# Substitutions in a minibinder against an Actinomadura ArsR-family regulator

Target sequence: MPDQATSSSLPEPELRCGAVVEPPSEKLREFLRGLASEQRQQMLELFAGGVELTVGTVAERLGVGQSNASQQLAVLRRGGLLTSRKDGKQVRYRVDTRSVERSLTELQAYLRTCCPPQDDNAADA

Starting binder sequence: QNKFEKLLEEFAELLPEVLEVFFFGGDPKILMELLEKLEDKLEEIIEVAEENGGPPPGIDEILDYLEEFIEIMLKRLQKKEKKQQ

The two are predicted to dock like this:
């Protein structure tokens, strides 16, 4: 059995690096978009250690307006980096650990799908 | 197993460690070391992709986001380390 020259000349319709690749999910885009900002990374640092913070506290700690803080927290929530809960009349945010872990798993899976092994015969070990 | 797949696997193993240290208040020096490894791996991934005709559009968007987030995080950590010295 030839080991690496099985079908070297034939084009393959299956996915390869540089071939047709499905776009990333909106959820994955929002996750990465959330991380790609200096202000949002500064904001995320405030939540280190699993603390819960209100919009007002975040705005105060960063020295920004509450409207700006609210908008940035919404981006982080939409990206699954933070989650929120109501506490009386206030909304409290914290890191959404499960959602972050799911997004990382999805990212890993996406990157592997876009560049499958060269050998189509890798069904197994 | 090709070089690109191996690089992606190593990258995907490093990324959760970086974010765990970042989110849960780990040692900034450890975080910077992990980020530098992550950046090096990403550069290798981009180079291999360019050698093979460039990344597909969906992948290039992901790589752009990853590169940006890593660069921002490294710059912020480097500023903090210099102030402590």
């Amino acid at each position: 059995m030839p080991d690496q020259a099985t079908s070297s000349s034939l084009p393959e319709p299956e996915l390869r690096c540089g071939a047709v690749v499905e776009p990333p999910s909106e959820k994955l885009r929002e996750f990465l978009r959330g991380l790609a900002s200096e202000q949002r990374q500064q904001m995320l640092e405030l939540f280190a250690g699993g603390v819960e913070l209100t919009v007002g506290t975040v705005a105060e700690r960063l020295g920004v307006g509450q409207s700006n803080a609210s908008q940035q927290l919404a981006v982080l929530r939409r990206g699954g980096l933070l989650t929120s809960r109501k506490d009386g009349k206030q909304v409290r945010y914290r890191v959404d650990t499960r959602s972050v872990e799911r997004s990382l798993t999805e990212l890993q899976a996406y990157l592997r799908t876009c560049c499958p092994p060269q050998d189509d015969n890798a069904a197994d070990a | 197993q090709n070089k690109f797949e191996k690089l992606l696997e190593e990258f995907a193993e490093l990324l959760p460690e970086v974010l765990e240290v970042f989110f849960f208040g780990g040692d900034p020096k450890i975080l910077m070391e992990l980020l530098e490894k992550l950046e090096d791996k990403l550069e290798e991934i981009i180079e291999v992709a360019e050698e093979n005709g460039g990344p597909p559009p969906g992948i290039d968007e992901i790589l752009d986001y990853l590169e940006e987030f890593i660069e921002i995080m490294l710059k912020r950590l480097q500023k903090k380390e210099k102030k402590q010295q």

The target was an ArsR-family DNA-binding transcriptional regulator from Actinomadura, or possibly one domain of it. The 85-residue binder engaged it mainly through helices 1 and 3. Helix 1 lay along target L104, Q108 and L111 and ended against target L44, L81, V95 and V100. Helix 3 covered target L28, L32, L35 and Y110, a hydrophobic surface bordered by target R29 and R33, and continued to a polar, acidic patch formed by target E38, Q41, Q42 and E45.

All structures and binding effects here were model predictions, and experiments might show otherwise. Each variant was compared with the parent sequence, meaning the best design up to that point.

## E61→P

Checked in silico, E61→P looked like a severe downgrade. Binder E61, in helix 3, had rested against target R29 and formed a salt bridge with it. The variant could not be placed reliably on the target, so its contacts were unknown. Proline removes the charge and lacks the backbone NH that sustains a helix, and either change could have contributed. The starting design remained the parent sequence.

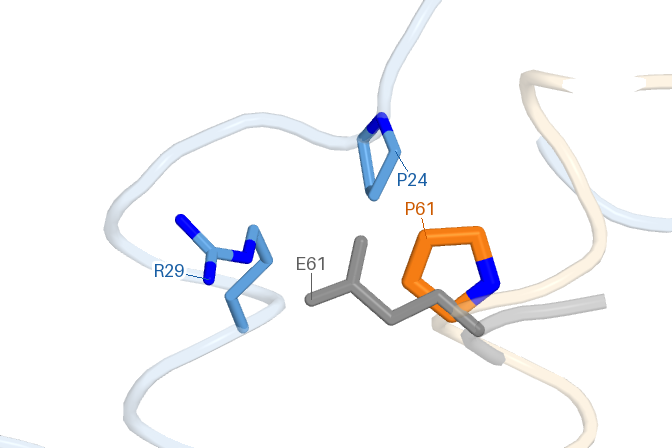
Binder E61→P with target P24 and R29; close-ups show the old side chain in gray, the new one in orange and target residues in blue. In every panel, a dashed line is a polar contact in that particular model; the text follows the consensus of the predictions, so the two can differ.

## N2→Y

Upon N2→Y, the complex was predicted to form about as readily as before. Binder N2, in the N-terminal loop, had touched target Q118, whereas tyrosine found no lasting partner. Binder F4 and L8 lost contacts, binder E5 reached target C115, and binder L15 moved from target L104 to L107. The substitution was not kept.

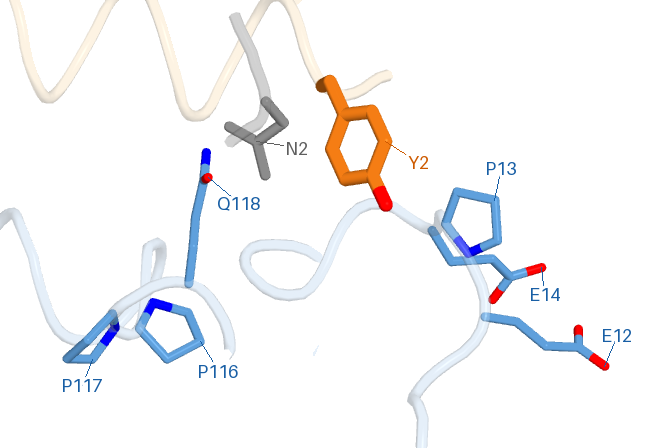
Binder N2→Y with target residues E12 to E14 and P116 to Q118.

## E61→Q

E61→Q weakened predicted binding and was discarded. Glutamine only grazed target R29, and binder F69 lost contact with target A36. Because glutamine has nearly the shape of glutamate but no charge, the result suggested that the salt bridge itself mattered.

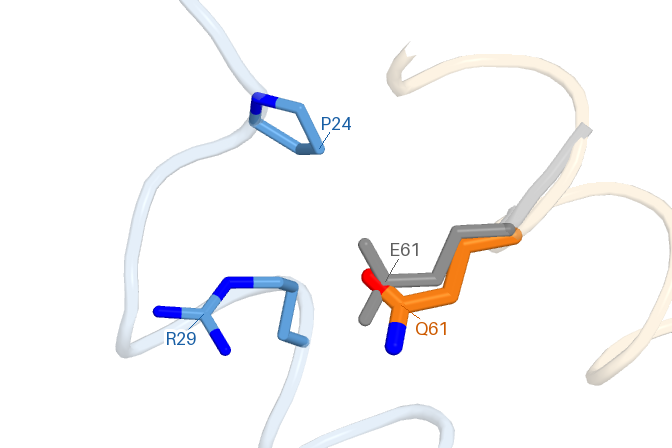
Binder E61→Q with target P24 and R29.

## R76→Q

In silico, R76→Q looked like a downgrade. Binder R76, late in helix 3, had stretched across target E38, Q41 and Q42 and formed a salt bridge with target E45. Glutamine offered only a hydrogen bond to the backbone of target E38, and several nonpolar contacts shifted elsewhere. That bond probably could not replace the reach and charge of arginine, which was retained.

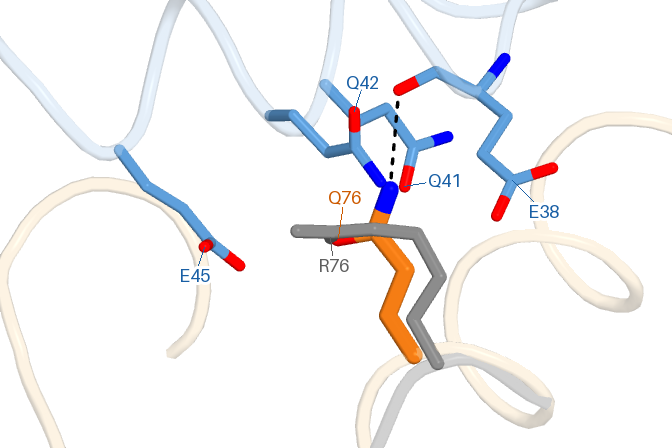
Binder R76→Q with target E38, Q41, Q42 and E45.

## E61→R

Upon E61→R, the complex was predicted to form far less readily, and the variant was dropped. No trustworthy binding geometry emerged. The substitution put a positive charge where glutamate had paired with target R29, so repulsion was a plausible cause, although no contacts were available to confirm it.

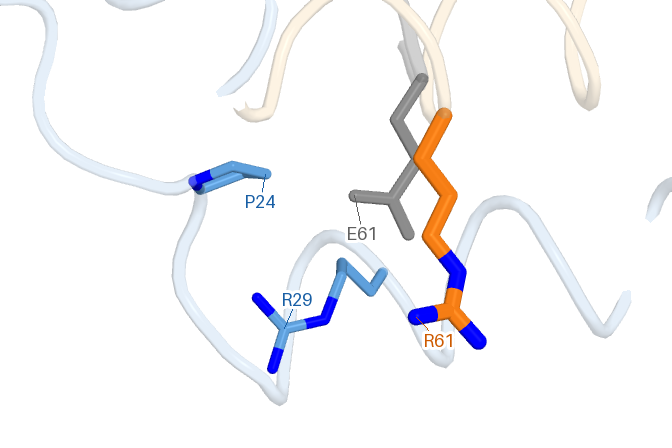
Binder E61→R with target P24 and R29.

## F22→Y

F22→Y had little effect on predicted binding. Binder F22, near the end of helix 1, had nestled against target Q41, L44 and E45, while tyrosine merely brushed Q41. Helix 1 lost contacts with target L104 and V95 but gained others with target L107, L111 and C115, which may have compensated. The parent sequence kept phenylalanine.

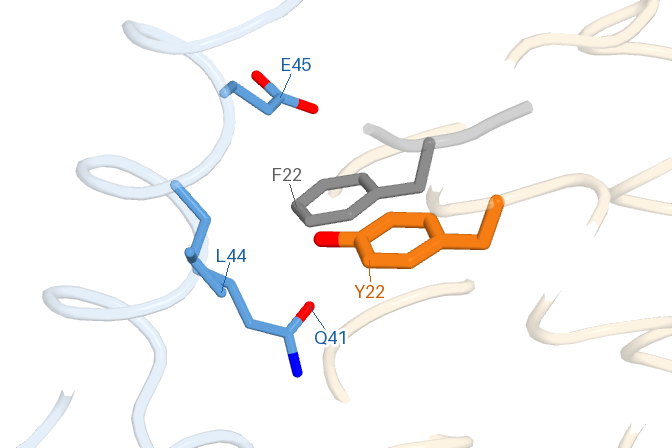
Binder F22→Y with target Q41, L44 and E45.

## F23→Y

Checked computationally, F23→Y appeared to be a step down and was not kept. Binder F23, in helix 1, had sat among target L44, L81, V95 and V100, with a backbone hydrogen bond to target G49. Tyrosine hydrogen-bonded to the backbone of target L81 and D96 but gave up L44 and G49, and helix 1 lost contacts with target L104 and L111. Accommodating the hydroxyl in this hydrophobic pocket apparently cost more than the new bonds returned.

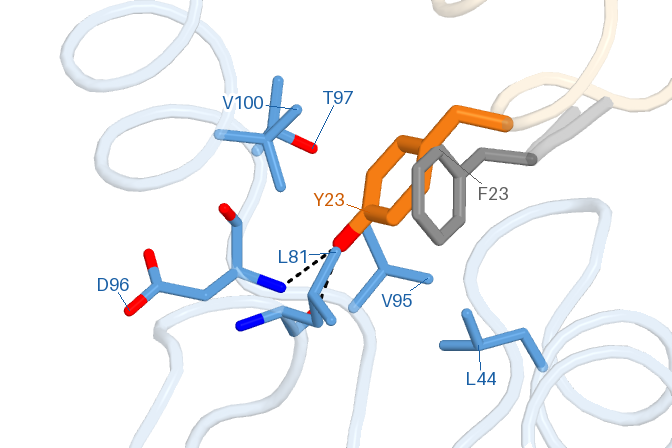
Binder F23→Y with target L44, L81, V95, D96, T97 and V100.

## I72→V

Upon I72→V, the modelled complex formed about as readily. Binder I72, in helix 3, had touched target A36, S37, E38 and Q41. Valine, one carbon smaller, kept only the last two, and binder F69 also lost target A36. Those contacts seemed to contribute little. The parent sequence was unchanged.

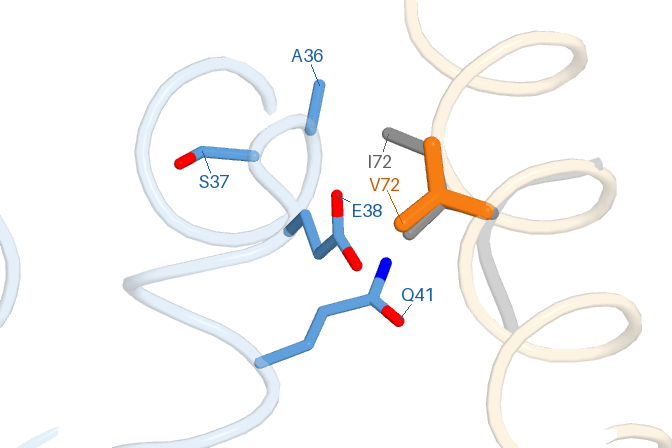
Binder I72→V with target A36, S37, E38 and Q41.

## F22→E

F22→E greatly weakened predicted binding and was discarded. Glutamate held none of the ring's contacts with target Q41, L44 and E45, and helix 3 lost packing against target R29 and A36. The likely causes were the loss of hydrophobic surface and the introduction of a negative charge near target E45.

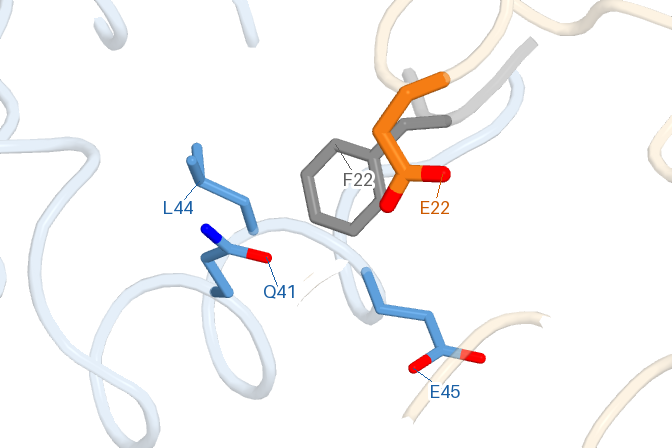
Binder F22→E with target Q41, L44 and E45.

## F4→S

In silico, F4→S looked like a wash. Binder F4, at the start of helix 1, had leaned on target C115, which serine scarcely reached. Since removing the ring made so little difference, that contact was probably minor. Serine was not carried forward.

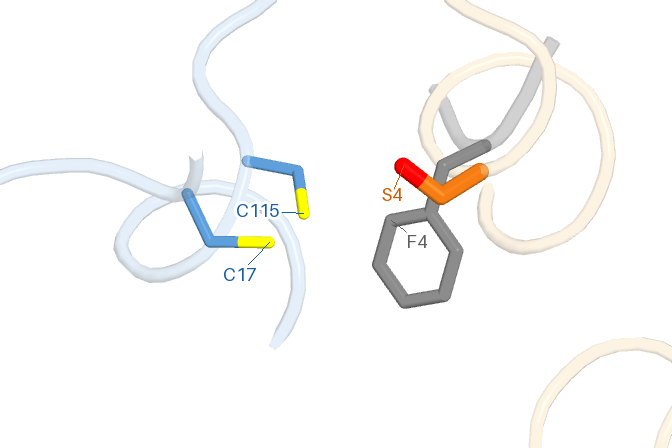
Binder F4→S with target C17 and C115.

## G54→T

Upon G54→T, the complex was expected to form about as readily as before. Binder G54, in the loop before helix 3, had only skimmed target G18, and threonine made no persistent contact, consistent with a peripheral position. Binder I59 gained a backbone hydrogen bond to target Y110, while binder F22 and F69 lost some packing. Glycine was retained.

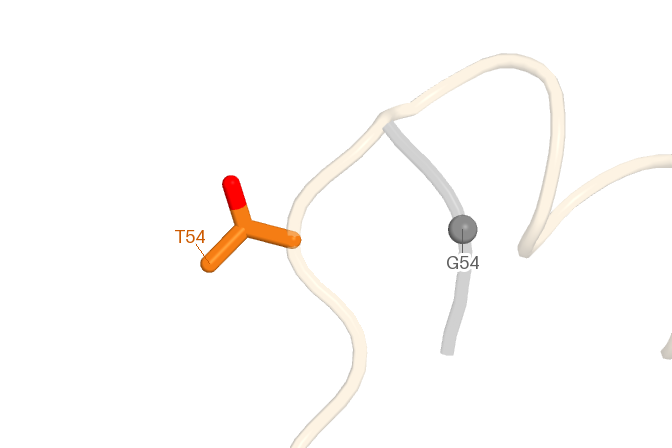
Binder G54→T, with the old binder laid onto the new pose and no target residue close enough to draw.

## L8→R

L8→R weakened computed binding and was dropped. Binder L8, in helix 1, had made a hydrophobic contact with target L111. Arginine lay against target L111 and R112 and hydrogen-bonded to the backbone of both and of target C114. These added contacts did not explain the decline, though partly burying a positive charge beside target R112 may have been costly.

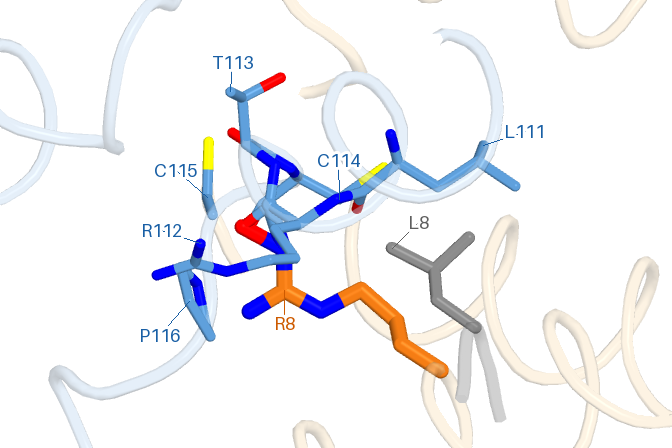
Binder L8→R with target residues L111 to P116.

## E61→A

Checked in silico, E61→A looked like a major downgrade. Alanine lost both the salt bridge and the packing with target R29, and binder F69 lost target A36. Alanine suits helices well, so the result pointed to the missing side-chain interaction rather than a damaged helix. Glutamate stayed in the parent sequence.

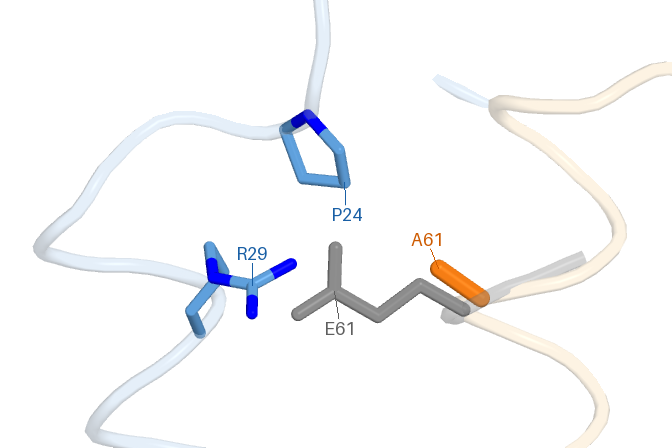
Binder E61→A with target P24 and R29.

## Y65→L

Upon Y65→L, the complex was predicted to form more readily. Leucine, in the middle of helix 3, touched target L32 and R33 just as tyrosine had. Nearby, binder E61 gained a salt bridge with target R33 and binder F69 reached target L32, although binder F23 lost target L44. The smaller, nonpolar side chain may have let its neighbors settle more closely against the target helix. This variant became the parent sequence.

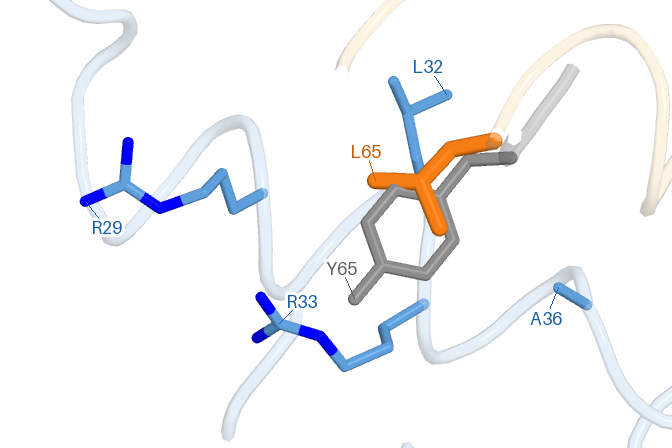
Binder Y65→L with target R29, L32, R33 and A36.

## R76→E

R76→E sharply weakened predicted binding relative to the new parent sequence. Glutamate touched and hydrogen-bonded to target Q42, but it lost the salt bridge with target E45 and sat close to the negative charge of target E38. Binder E20 also came near target E101. Repulsion probably compounded the loss of the ion pair, and the variant was discarded.

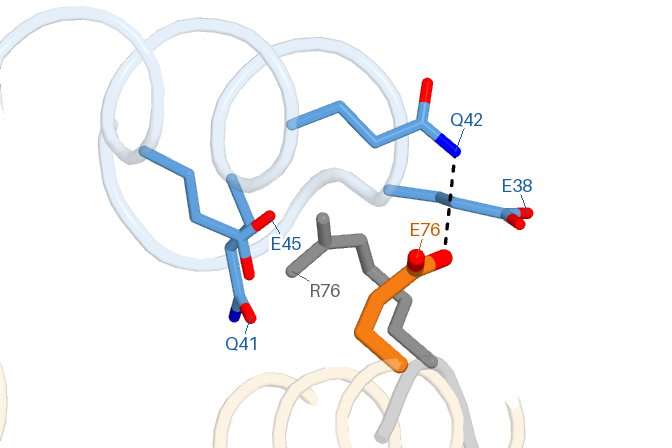
Binder R76→E with target E38, Q41, Q42 and E45.

## R76→L

In silico, R76→L appeared to be a large step down and was not kept. Leucine still lay against target E38, Q41 and Q42 but could not pair with target E45, and helix 3 lost contacts with target L32, A36 and L111. Covering this polar patch seemed insufficient without a positive charge, in agreement with the glutamine and glutamate variants.

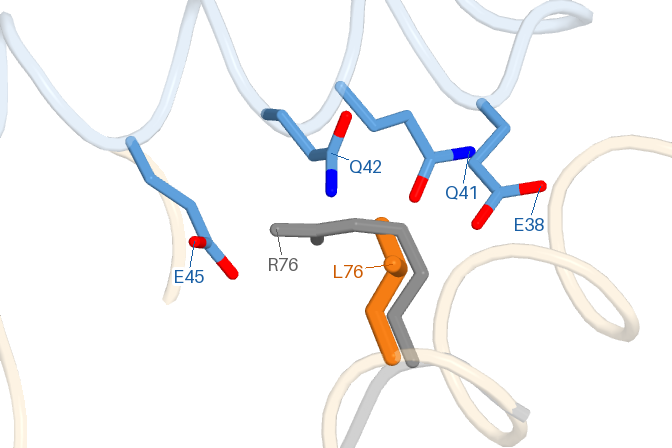
Binder R76→L with target E38, Q41, Q42 and E45.

## F4→Y

Upon F4→Y, the modelled complex formed far more readily. In the parent sequence, binder F4 had touched target C115 and P116. Tyrosine lay against target L111, C114 and C115 and hydrogen-bonded to the backbone of target L111. Binder L8, F22 and F23 gained contacts with target R112, Q41 and L44, respectively. Binder A12 lost a backbone hydrogen bond to target Q108, and binder F23 lost target L81.

Carbonyl groups near the end of a helix often lack partners, so the hydroxyl plausibly anchored a loosely used ring there. This would also fit the indifference to serine, which was probably too short to reach. The variant, carrying Y65→L and F4→Y, became the parent sequence.

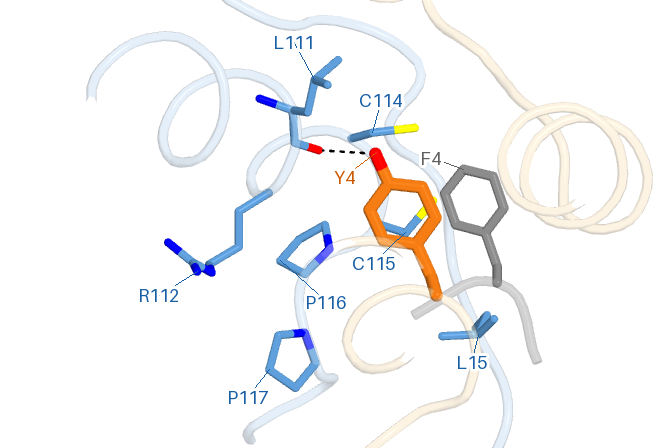
Binder F4→Y with target L15, L111, R112 and C114 to P117.

## K80→R

K80→R had essentially no effect on predicted binding. At this position near the end of helix 3, lysine and arginine each formed a salt bridge with target E45, suggesting that either positive side chain served. Lysine was retained.

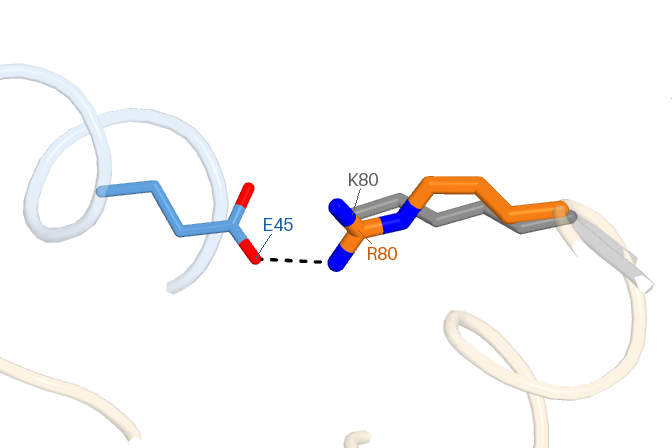
Binder K80→R with target E45.

## F22→Y in the binder carrying Y4 and L65

Checked in silico on this parent sequence, F22→Y looked like a severe downgrade and was discarded. Tyrosine touched and hydrogen-bonded to target E45 but gave up the contacts with target Q41 and L44. Binder Y4 also lost its packing against target L111, and binder L66 lost target L32. The same substitution had been about neutral in the starting design, so the improved interface may have been less able to absorb a shift in helix 1.

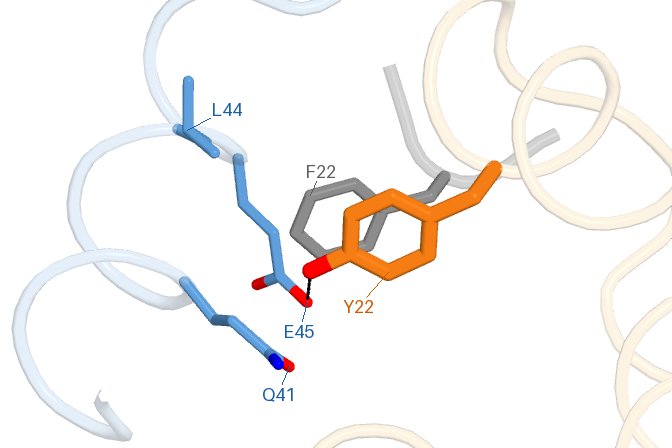
Binder F22→Y with target Q41, L44 and E45.

## The design carrying F4→Y and Y65→L

The best design combined F4→Y and Y65→L. It was predicted to bind far better than the starting design, and its interface was modelled with confidence.

Final binder sequence: QNKYEKLLEEFAELLPEVLEVFFFGGDPKILMELLEKLEDKLEEIIEVAEENGGPPPGIDEILDLLEEFIEIMLKRLQKKEKKQQ

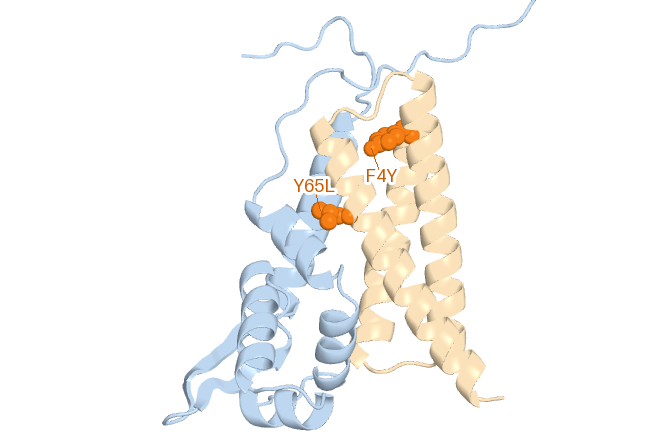
The whole final complex, with the target in pale blue, the binder in pale orange and the side chains changed by F4→Y and Y65→L as orange spheres.

## What the predictions favored

Along binder helix 3, the predictions favored a hydrophobic face flanked by complementary charges. Binder I59, I62, L66 and F69 supplied much of that face, though they were never varied, and leucine was preferred to tyrosine at position 65, over target L32. Binder position 61 called for glutamate opposite target R29 and R33, and position 76 for arginine across the patch around target E38 and E45. Every tested replacement that removed or reversed either charge weakened predicted binding.

Along binder helix 1, the predictions favored tyrosine at position 4, reaching the backbone of target L111, leucine over arginine at position 8, and phenylalanine at positions 22 and 23, around target L44. Binder positions 2, 54, 72 and 80 tolerated the substitutions tried.

The predictions argued against proline at binder position 61, against the charged replacements tried at positions 8 and 22, and against trading hydrophobic packing for a hydrogen bond. An added hydroxyl helped at binder position 4, where packing increased with it, but not at positions 22 or 23, where packing was lost.